The target is a putative restriction endonuclease domain-containing protein from Actinomycetes, and the sequence shown may be just one of its domains. The binder is a nanobody (VHH).

Target sequence: MSWEELEKLPEEIAAQIELWDRRVVWVRRGPGEHQLAMRRLTHEIEQGARADMASHSERCWRVNLETNVFFGHTGKSDFVTPDFLVHRCLPPGADVRAADTVLVGEVLSPSNTPGEVEAKKARYASAGIPSYWEVELKSDLTGIGAIRVYILEIGYAELPPGVRPLRSSNYLLAGEWSPDSALGVSFPYPFAIEIAWSALVF

Starting nanobody: EVQLVESGGGLVQTGDSLRLSCAASGSDAEPIIMAWFRQAPGKQRELVARVLLNGNKNYADFAKVRFTISRDTAKQTVYLQMSSLRPEDTAVYYCAVFLEGGYYWGQGTQVTVSS

Computed backbone of the complex, before any changes:
Amino acid sequence: MSWEELEKLPEEIAAQIELWDRRVVWVRRGPGEHQLAMRRLTHEIEQGARADMASHSERCWRVNLETNVFFGHTGKSDFVTPDFLVHRCLPPGADVRAADTVLVGEVLSPSNTPGEVEAKKARYASAGIPSYWEVELKSDLTGIGAIRVYILEIGYAELPPGVRPLRSSNYLLAGEWSPDSALGVSFPYPFAIEIAWSALVF
Amino acid sequence: EVQLVESGGGLVQTGDSLRLSCAASGSDAEPIIMAWFRQAPGKQRELVARVLLNGNKNYADFAKVRFTISRDTAKQTVYLQMSSLRPEDTAVYYCAVFLEGGYYWGQGTQVTVSS
């Protein structure tokens, strides 16, 4: 399916799909706990973004939810819709592109299959997005059970212009937190992010 | 500006050992990934080894037995201890890091292993 064909669908249907190599991928809406986790996390990540911009006038960040990220350099193309993301500031109305995106995150529910999770993670890695956050809800949906932060392997994100990777892109696990193991999330990319577990409680 | 300064390369004989060093400067942020790559004449640049801030290490197959990567977080320095060197290890060795601001590369240090 092309972008032009997708634009002809009813908007409610079009909002439930992604395009991967022109293939339709259906995305399911999660429970209210999924939305709550996204909101709590992005609020805290945005505090880090604002502090970074206050200290570095040359940096400009946007922390967004459920925004299409296009993989092409121009026009409408294949895209994914991460649960949350951090990207560089763009002119009003501009499409968010993978090249502008420094962090994508997915909040997993018990209904997600391991195959679906790995496929989307691999898609983000092949797009060259430097950081991927994987947020796991507890099986009873009473809260966040784990946060895993991945960083794209060196050499896959910084290839010379016109050079493509010879092998699959790979994310490296760079941090993992749970409610029992730490005071909270602390990670230095894309800026200093500090999140107390108390800020994430449902 | 982040700068990477490599050292420890040189000409050695088969069976010798070398220790490469790379110091990162120009940022207060701790490098999340520190790595060594190499490029032999006529070949593409390839990973030798990497180490993460959490201590996790990974090696290319050719390096698993003979090379050891380590880091000194206080000095923001990564090391590559190379043992039992072979002529096939002849290459320019590059330091690379991922930290606040993205990916950075050193200028490389030559390692030449003679028969």

The site is largely nonpolar. The target's strands contribute Ile151, Leu152, Leu172, Ala174 and Phe187, and its loops add Ile154, Pro188 and Tyr189, along with the charged Arg59 and Glu153. Residues are numbered sequentially along each chain, without an antibody numbering scheme.

All structures and binding outcomes here are computed, and none has been measured. Each mutant is made from, and compared with, the best design so far, called the parent.

## Mutant 1: CDR2 and CDR3

How does L52Y + Y103S compare with the starting design?

Result: It is a large predicted loss. In the parent, the binder's Leu52 rests on target Leu172, while its Tyr103 hydrogen-bonds to the backbone of target Leu152 and lies against Ile154 and Glu158. The mutant cannot be placed reliably. Serine is probably too short to replace tyrosine, but either edit could be responsible.

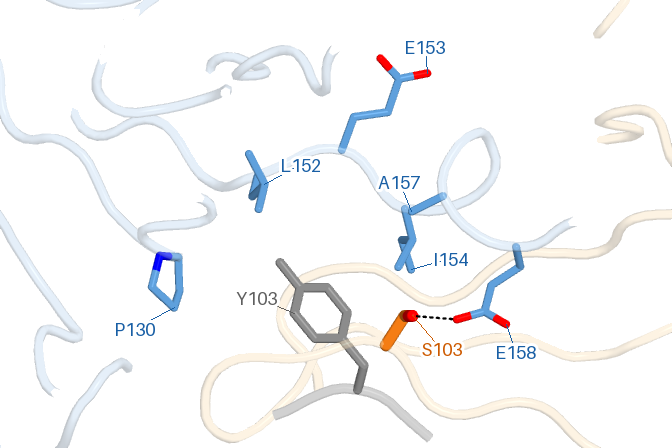
Y103S is shown near target Leu152, Ile154 and Glu158, with the old side chain gray, the new one orange and target residues blue. Throughout, dashed lines are the polar contacts of just the one model drawn; some don't hold up in repeat predictions, and the text doesn't count them.

## Mutant 2: position 32

What does I32T do in CDR1?

Result: The mutant is far less likely to bind, by the model. The binder's Ile32 lies against target Phe187 and Pro188, and with threonine no dependable binding geometry emerges. Threonine keeps the branched shape but is smaller and carries a hydroxyl, which probably suits this nonpolar patch poorly.

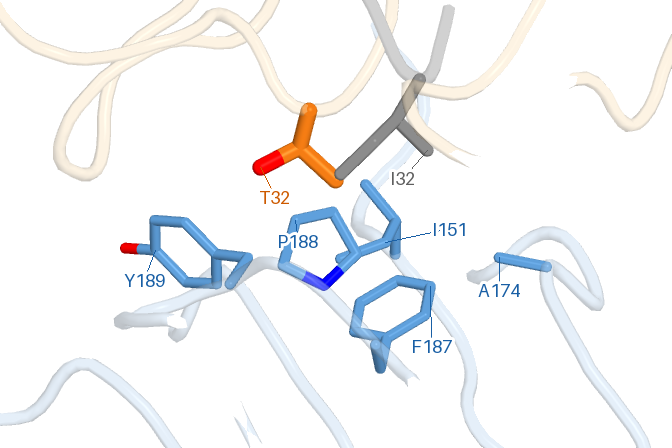
I32T is shown with target Phe187, Pro188 and Tyr189.

## Mutant 3: CDR1 and CDR3

What follows from E30P + V97I?

Result: This pair comes out ahead in the prediction and becomes the parent. The binder's Glu30 has no consistent partner, whereas Pro30 sits against target Pro188. Proline offers a nonpolar ring and may also steady CDR1. Position 97 only grazes target Ile154, as either valine or isoleucine. The new contact suggests a role for proline, though this mutant does not separate the edits.

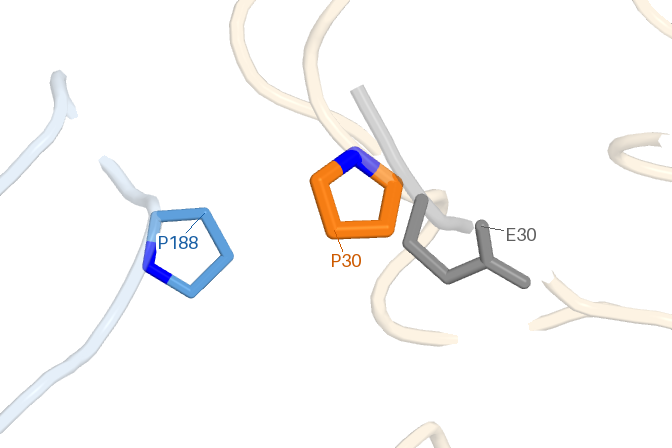
E30P is shown beside target Pro188.

## Mutant 4: position 33

How does the CDR1 edit I33L fare?

Result: It is predicted to bind more weakly. The binder's Ile33 touches target Ile151 and Ile154, but leucine reaches only Ile151. The salt bridge from binder Arg50 to target Glu153 also goes, as do the contacts of binder Leu52 with Leu172 and binder Ala96 with Ile154. Leucine branches farther from the backbone, and that shape may shift how the surfaces meet.

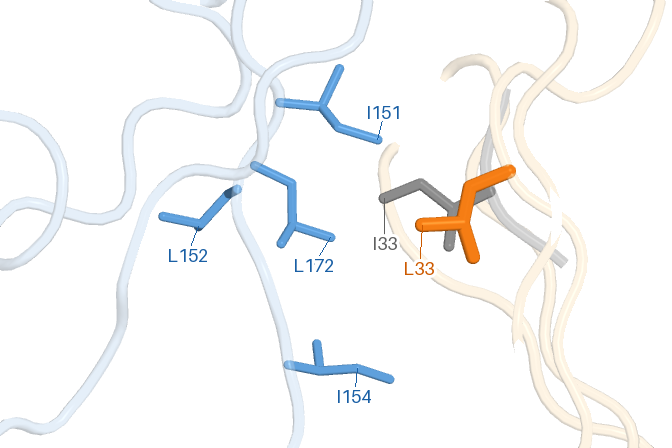
I33L is shown with target Ile151, Ile154 and Leu172.

## Mutant 5: CDR1 and CDR3

What is the effect of I32W + A96L?

Result: The mutant is far inferior by the score. In this parent, binder Ile32 nestles among target Ile151, Phe187, Pro188 and Tyr189, and binder Ala96 meets Ile154. The model finds no trustworthy arrangement for the mutant. Both edits add bulk where the surfaces already touch, so crowding at either position is plausible.

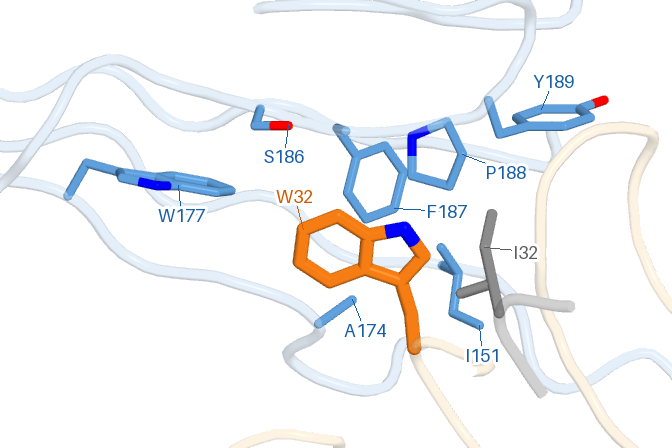
I32W is shown among target Ile151, Phe187, Pro188 and Tyr189.

## Mutant 6: within CDR1

Where does A29S + I33L stand against the parent?

Result: It comes out behind in the prediction. Binder position 29 has no lasting contact as alanine or serine, and Leu33 again keeps target Ile151 but loses Ile154. The binder's Pro30 and Leu53 leave target Pro188, and its Leu52 leaves Leu172, although its Tyr103 settles against Leu152. Since I33L alone is a predicted loss, it may account for this one too.

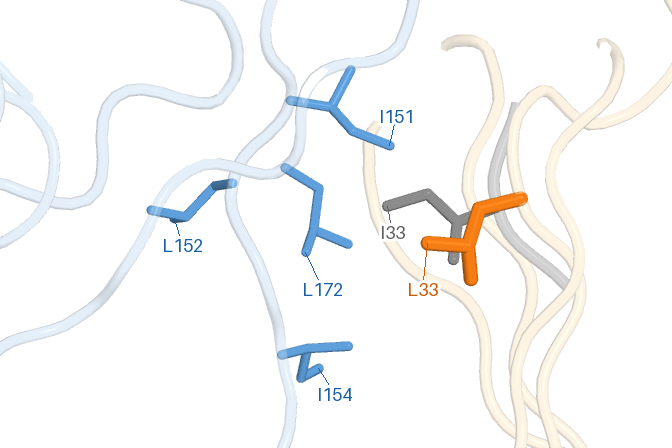
I33L is shown near target Ile151, Leu152 and Ile154.

## Mutant 7: charges in CDR1 and CDR3

What happens with I32K + E100L?

Result: The model predicts a large loss and leaves the complex uncertain. Lysine brings a charge to the nonpolar patch that binder Ile32 occupies. Replacing binder Glu100 removes a like-charge approach to target Asp52, but also a salt bridge to target Arg59. The added charge and the missing bridge are both possible causes.

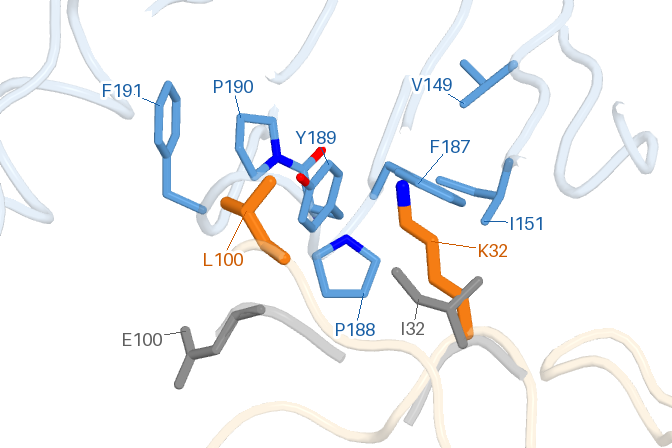
I32K + E100L is laid onto the parent's pose, with target Ile151, Phe187, Pro188 and Tyr189 drawn.

## Mutant 8: position 33

What does I33F do?

Result: It is predicted to bind much more weakly. The binder's Ile33 sits against target Ile151 and Ile154, while the phenylalanine version has no credible placement. Both residues are hydrophobic, so the likely difficulty is fitting a broad ring into a space suited to isoleucine.

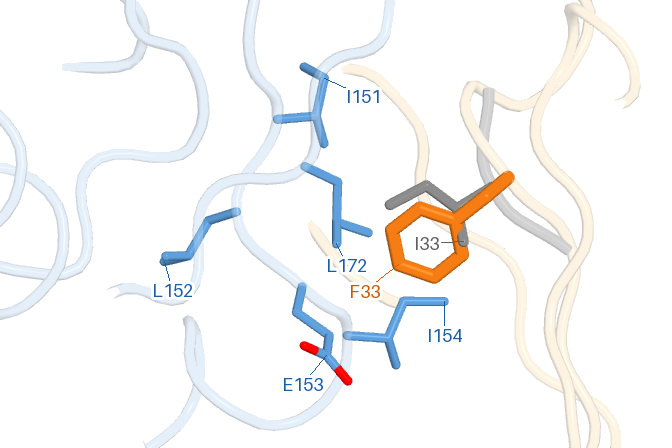
I33F is laid onto the parent's pose near target Ile151, Ile154 and Leu172.

## Mutant 9: CDR1 and CDR3

How does P30E + F98L compare?

Result: It is less likely to bind, by the model. Returning binder position 30 to glutamate gives up target Pro188. The binder's Phe98 spans target Pro130, Ile151, Ile154 and Tyr189, whereas leucine retains only Ile151 and Tyr189. Binder Gly101 gains a backbone hydrogen bond with target Pro190, and binder Tyr103 meets Pro130, but these apparently do not make up for the nonpolar contact lost at the edited positions.

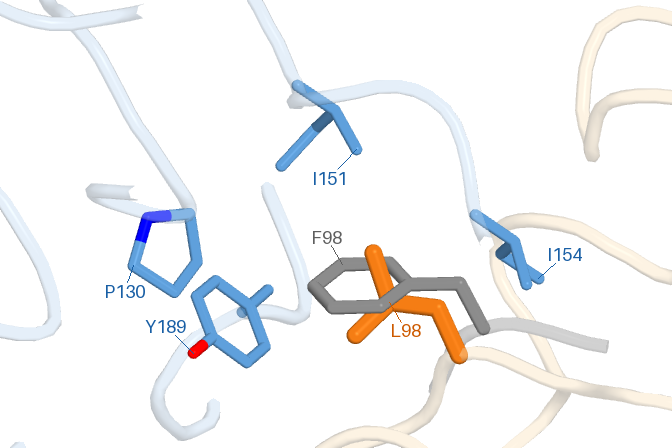
F98L is shown with target Pro130, Ile151, Ile154 and Tyr189.

## Mutant 10: position 56

Does N56K in CDR2 make a difference?

Result: The prediction is essentially unchanged, and the parent stays. Neither asparagine nor lysine at this binder position engages the target consistently, so the added charge probably has little to act on.

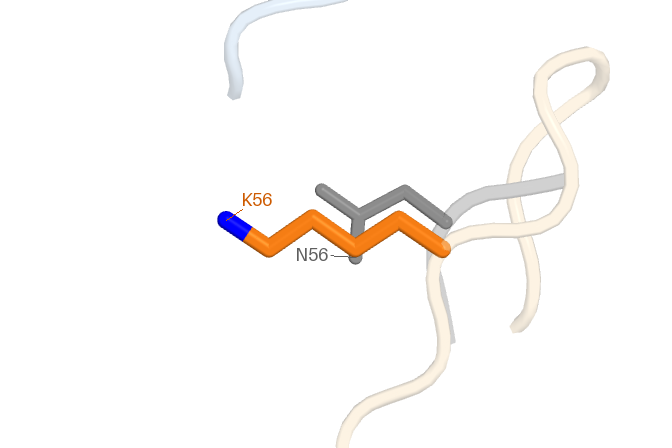
N56K is shown with no target residue close enough to draw.

## Mutant 11: position 35

What comes of A35S in CDR1?

Result: This is a predicted gain, and Ser35 is carried forward. The binder's Ala35 just brushes target Ile154, and serine has no stable target contact, so the effect seems indirect. Binder Tyr103 gains a hydrogen bond to the backbone of target Ile154 and contact with Glu153. Binder Leu52 trades Leu172 for Ala174, while binder Ile33 and Ala96 release Ile154. The small hydroxyl may help the nanobody sit slightly differently.

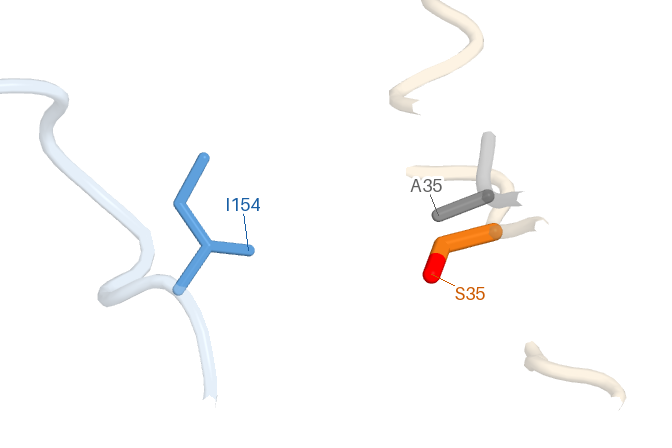
A35S is shown beside target Ile154.

## Mutant 12: CDR1 and CDR2

How does P30L + N54D fare?

Result: It is inferior by the score. Like proline, binder Leu30 touches target Pro188. The binder's Asn54 skims target Leu173, Ala174 and Gly175, but aspartate keeps no regular contact. Binder Tyr103 also loses its contact with Glu153 and its hydrogen bond to Ile154. A looser CDR1 or the new negative charge could be responsible.

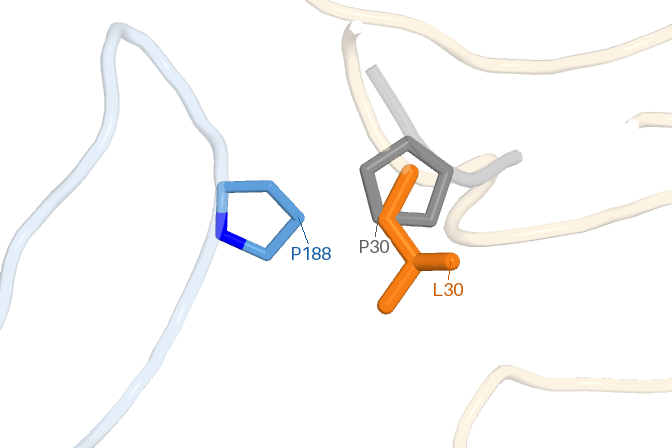
P30L is shown next to target Pro188.

## Mutant 13: CDR1 and CDR2

What is the effect of P30L + L52W?

Result: The pair falls far behind in the prediction. The parent's Pro30 meets target Pro188 and its Leu52 meets Ala174, but the mutant's placement is unresolved. Leu30 still allows a defined complex in mutant 12, which casts suspicion on tryptophan's bulk, although L52W is not tested alone.

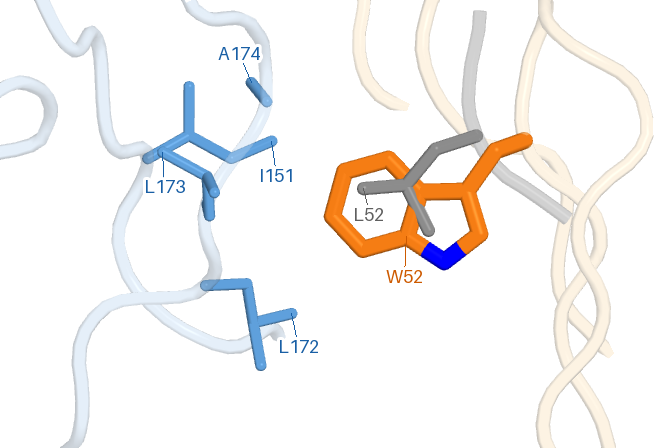
L52W is shown with target Leu172, Leu173 and Ala174.

## Mutant 14: position 102

What does G102S do in CDR3?

Result: It is much less likely to bind, by the model. The binder's Gly102 lightly touches target Tyr189, and serine has no persistent partner. Binder Phe98 loses target Pro130, yet binder Ile32 gains Ile151, Leu52 gains Leu172, and Asn54 hydrogen-bonds to the backbone of target Leu173. These contacts do not explain so large a loss. CDR3 may need a backbone bend that glycine adopts more easily.

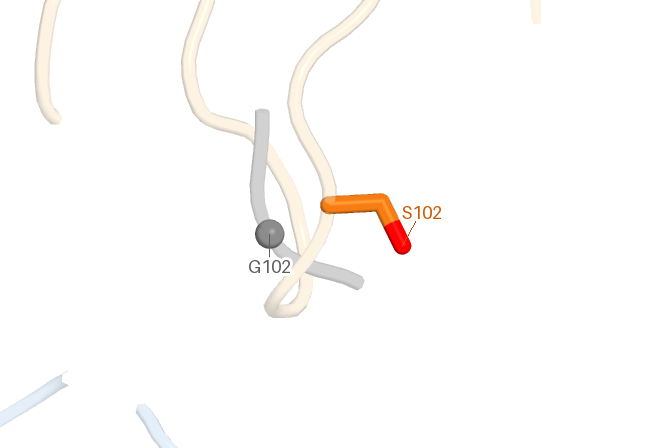
G102S is shown with no target residue near enough to draw.

## Mutant 15: position 103

How does the CDR3 edit Y103F compare?

Result: It is a large predicted loss. The parent's Tyr103 lies along target Leu152, Glu153 and Ile154 and hydrogen-bonds to the backbones of Leu152 and Ile154. With phenylalanine, the model cannot settle on a complex. Only the hydroxyl is removed, which suggests that its hydrogen bonding anchors the ring.

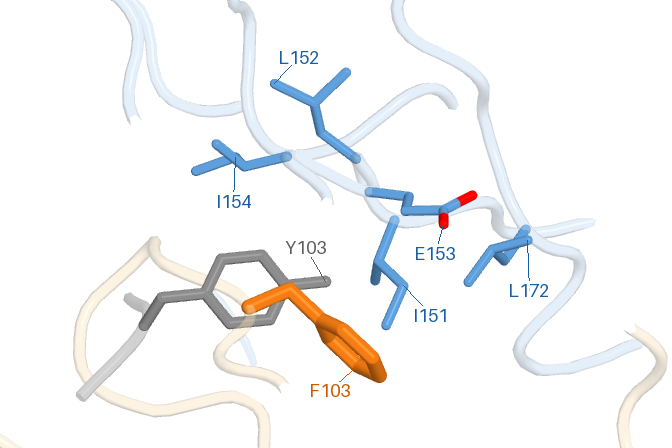
Y103F is shown alongside target Leu152, Glu153 and Ile154.

## Mutant 16: position 52

What follows from L52F in CDR2?

Result: The mutant is predicted to bind more tightly and becomes the parent. The binder's Leu52 touches target Ala174, while phenylalanine covers both Leu172 and Ala174. Binder Arg50 loses some close packing with target Glu153 but keeps the salt bridge. A plain ring seems to suit this nonpolar strand. Tyrosine's hydroxyl and tryptophan's size may suit it less, though both appear only alongside other edits.

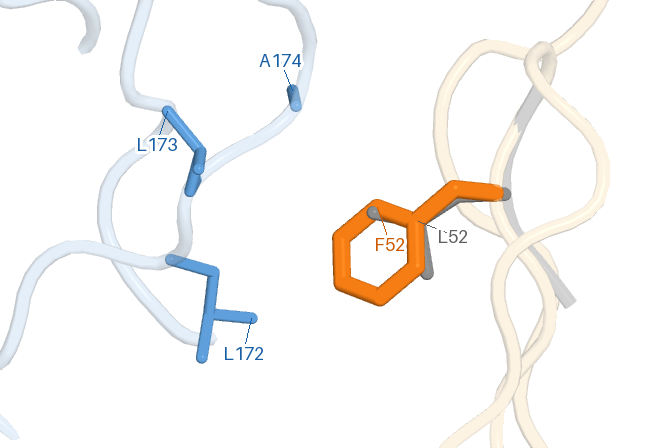
L52F is shown with target Leu172, Leu173 and Ala174.

## Mutant 17: position 33

How does I33L fare in the parent carrying Ser35 and Phe52?

Result: It is far inferior by the score. Isoleucine and leucine at this binder position both touch target Ile151, and binder Ile32 now reaches it too. The contacts do not account for the drop. Since this parent's Ile33 already lacks the Ile154 contact, the preference more likely reflects side-chain shape.

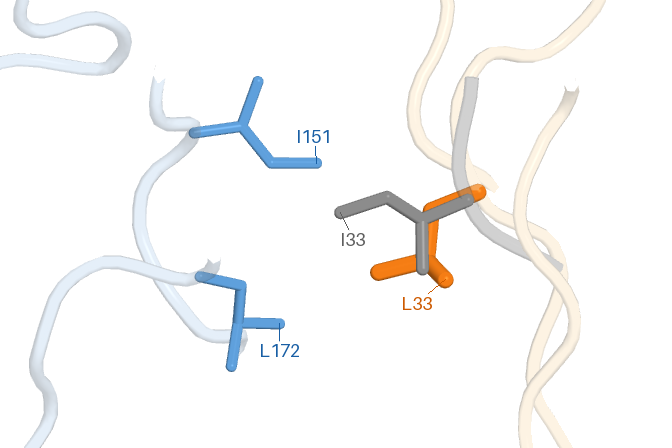
I33L is shown with target Ile151 and Leu172.

## Mutant 18: within CDR1

What happens with I33L + S35A?

Result: It comes out far behind in the prediction. Binder Leu33 keeps target Ile151, binder Ile32 gains it, and position 35 has no enduring contact with either side chain. Again the contacts offer little explanation, but restoring alanine does not rescue the leucine mutant.

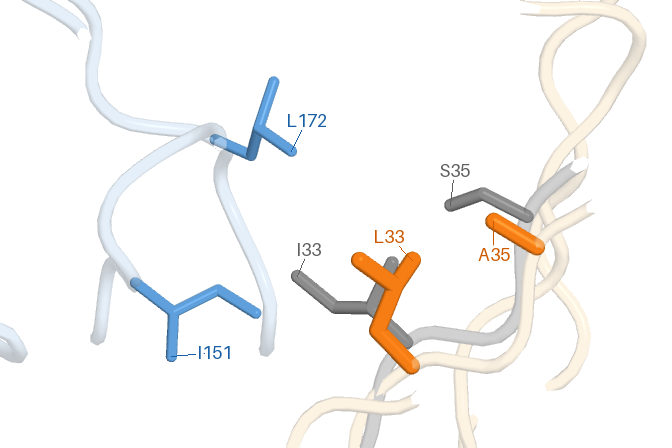
I33L + S35A is shown near target Ile151 and Leu172.

## The resulting design

The best design overall is mutant 16, which carries E30P + A35S + L52F + V97I. It is predicted to bind far more tightly than the starting nanobody, and its interface is modelled with confidence.

Final nanobody: EVQLVESGGGLVQTGDSLRLSCAASGSDAPPIIMSWFRQAPGKQRELVARVFLNGNKNYADFAKVRFTISRDTAKQTVYLQMSSLRPEDTAVYYCAIFLEGGYYWGQGTQVTVSS

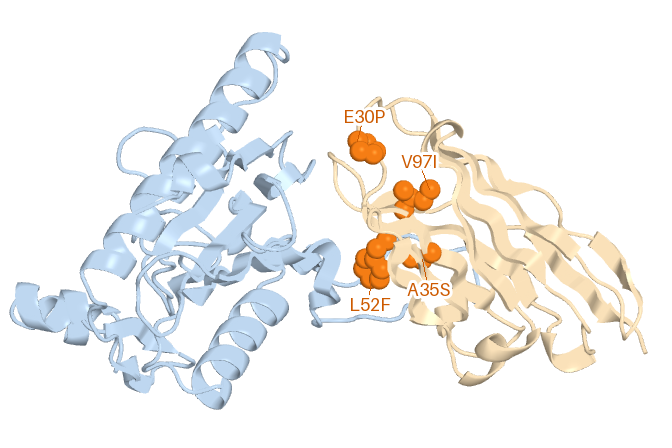
The whole final complex is shown with the target pale blue, the binder pale orange and the side chains that differ from the start as orange spheres.

## What this target wants

The predictions favor closely fitted nonpolar side chains. In CDR1, the binder's Ile32 covers target Phe187, Pro188 and Tyr189, its Ile33 meets Ile151, and its Pro30 meets Pro188. In CDR2, Phe52 spans target Leu172 and Ala174, and Leu53 adds to the Pro188 contact. In CDR3, Phe98 lies against target Ile151 and Tyr189. Framework Phe37 and Trp105 flank target Ile154, though neither is varied here.

Among polar features, the predictions favor the binder's Tyr103, with its hydrogen bonds to the target backbone at Leu152 and Ile154. Salt bridges join binder Arg50 to target Glu153 and binder Glu100 to target Arg59, although their individual worth is not isolated. Serine at binder position 35 and glycine at 102 are also preferred, apparently for indirect reasons, while position 56 tolerates lysine.

The predictions argue against threonine at binder position 32, leucine or phenylalanine at 33, serine at 102 and removal of the hydroxyl at 103. With less certainty, because the edits come in pairs, they also discourage bulk or charge at 32, tyrosine or tryptophan at 52, a larger residue at 96 and a smaller one at 98.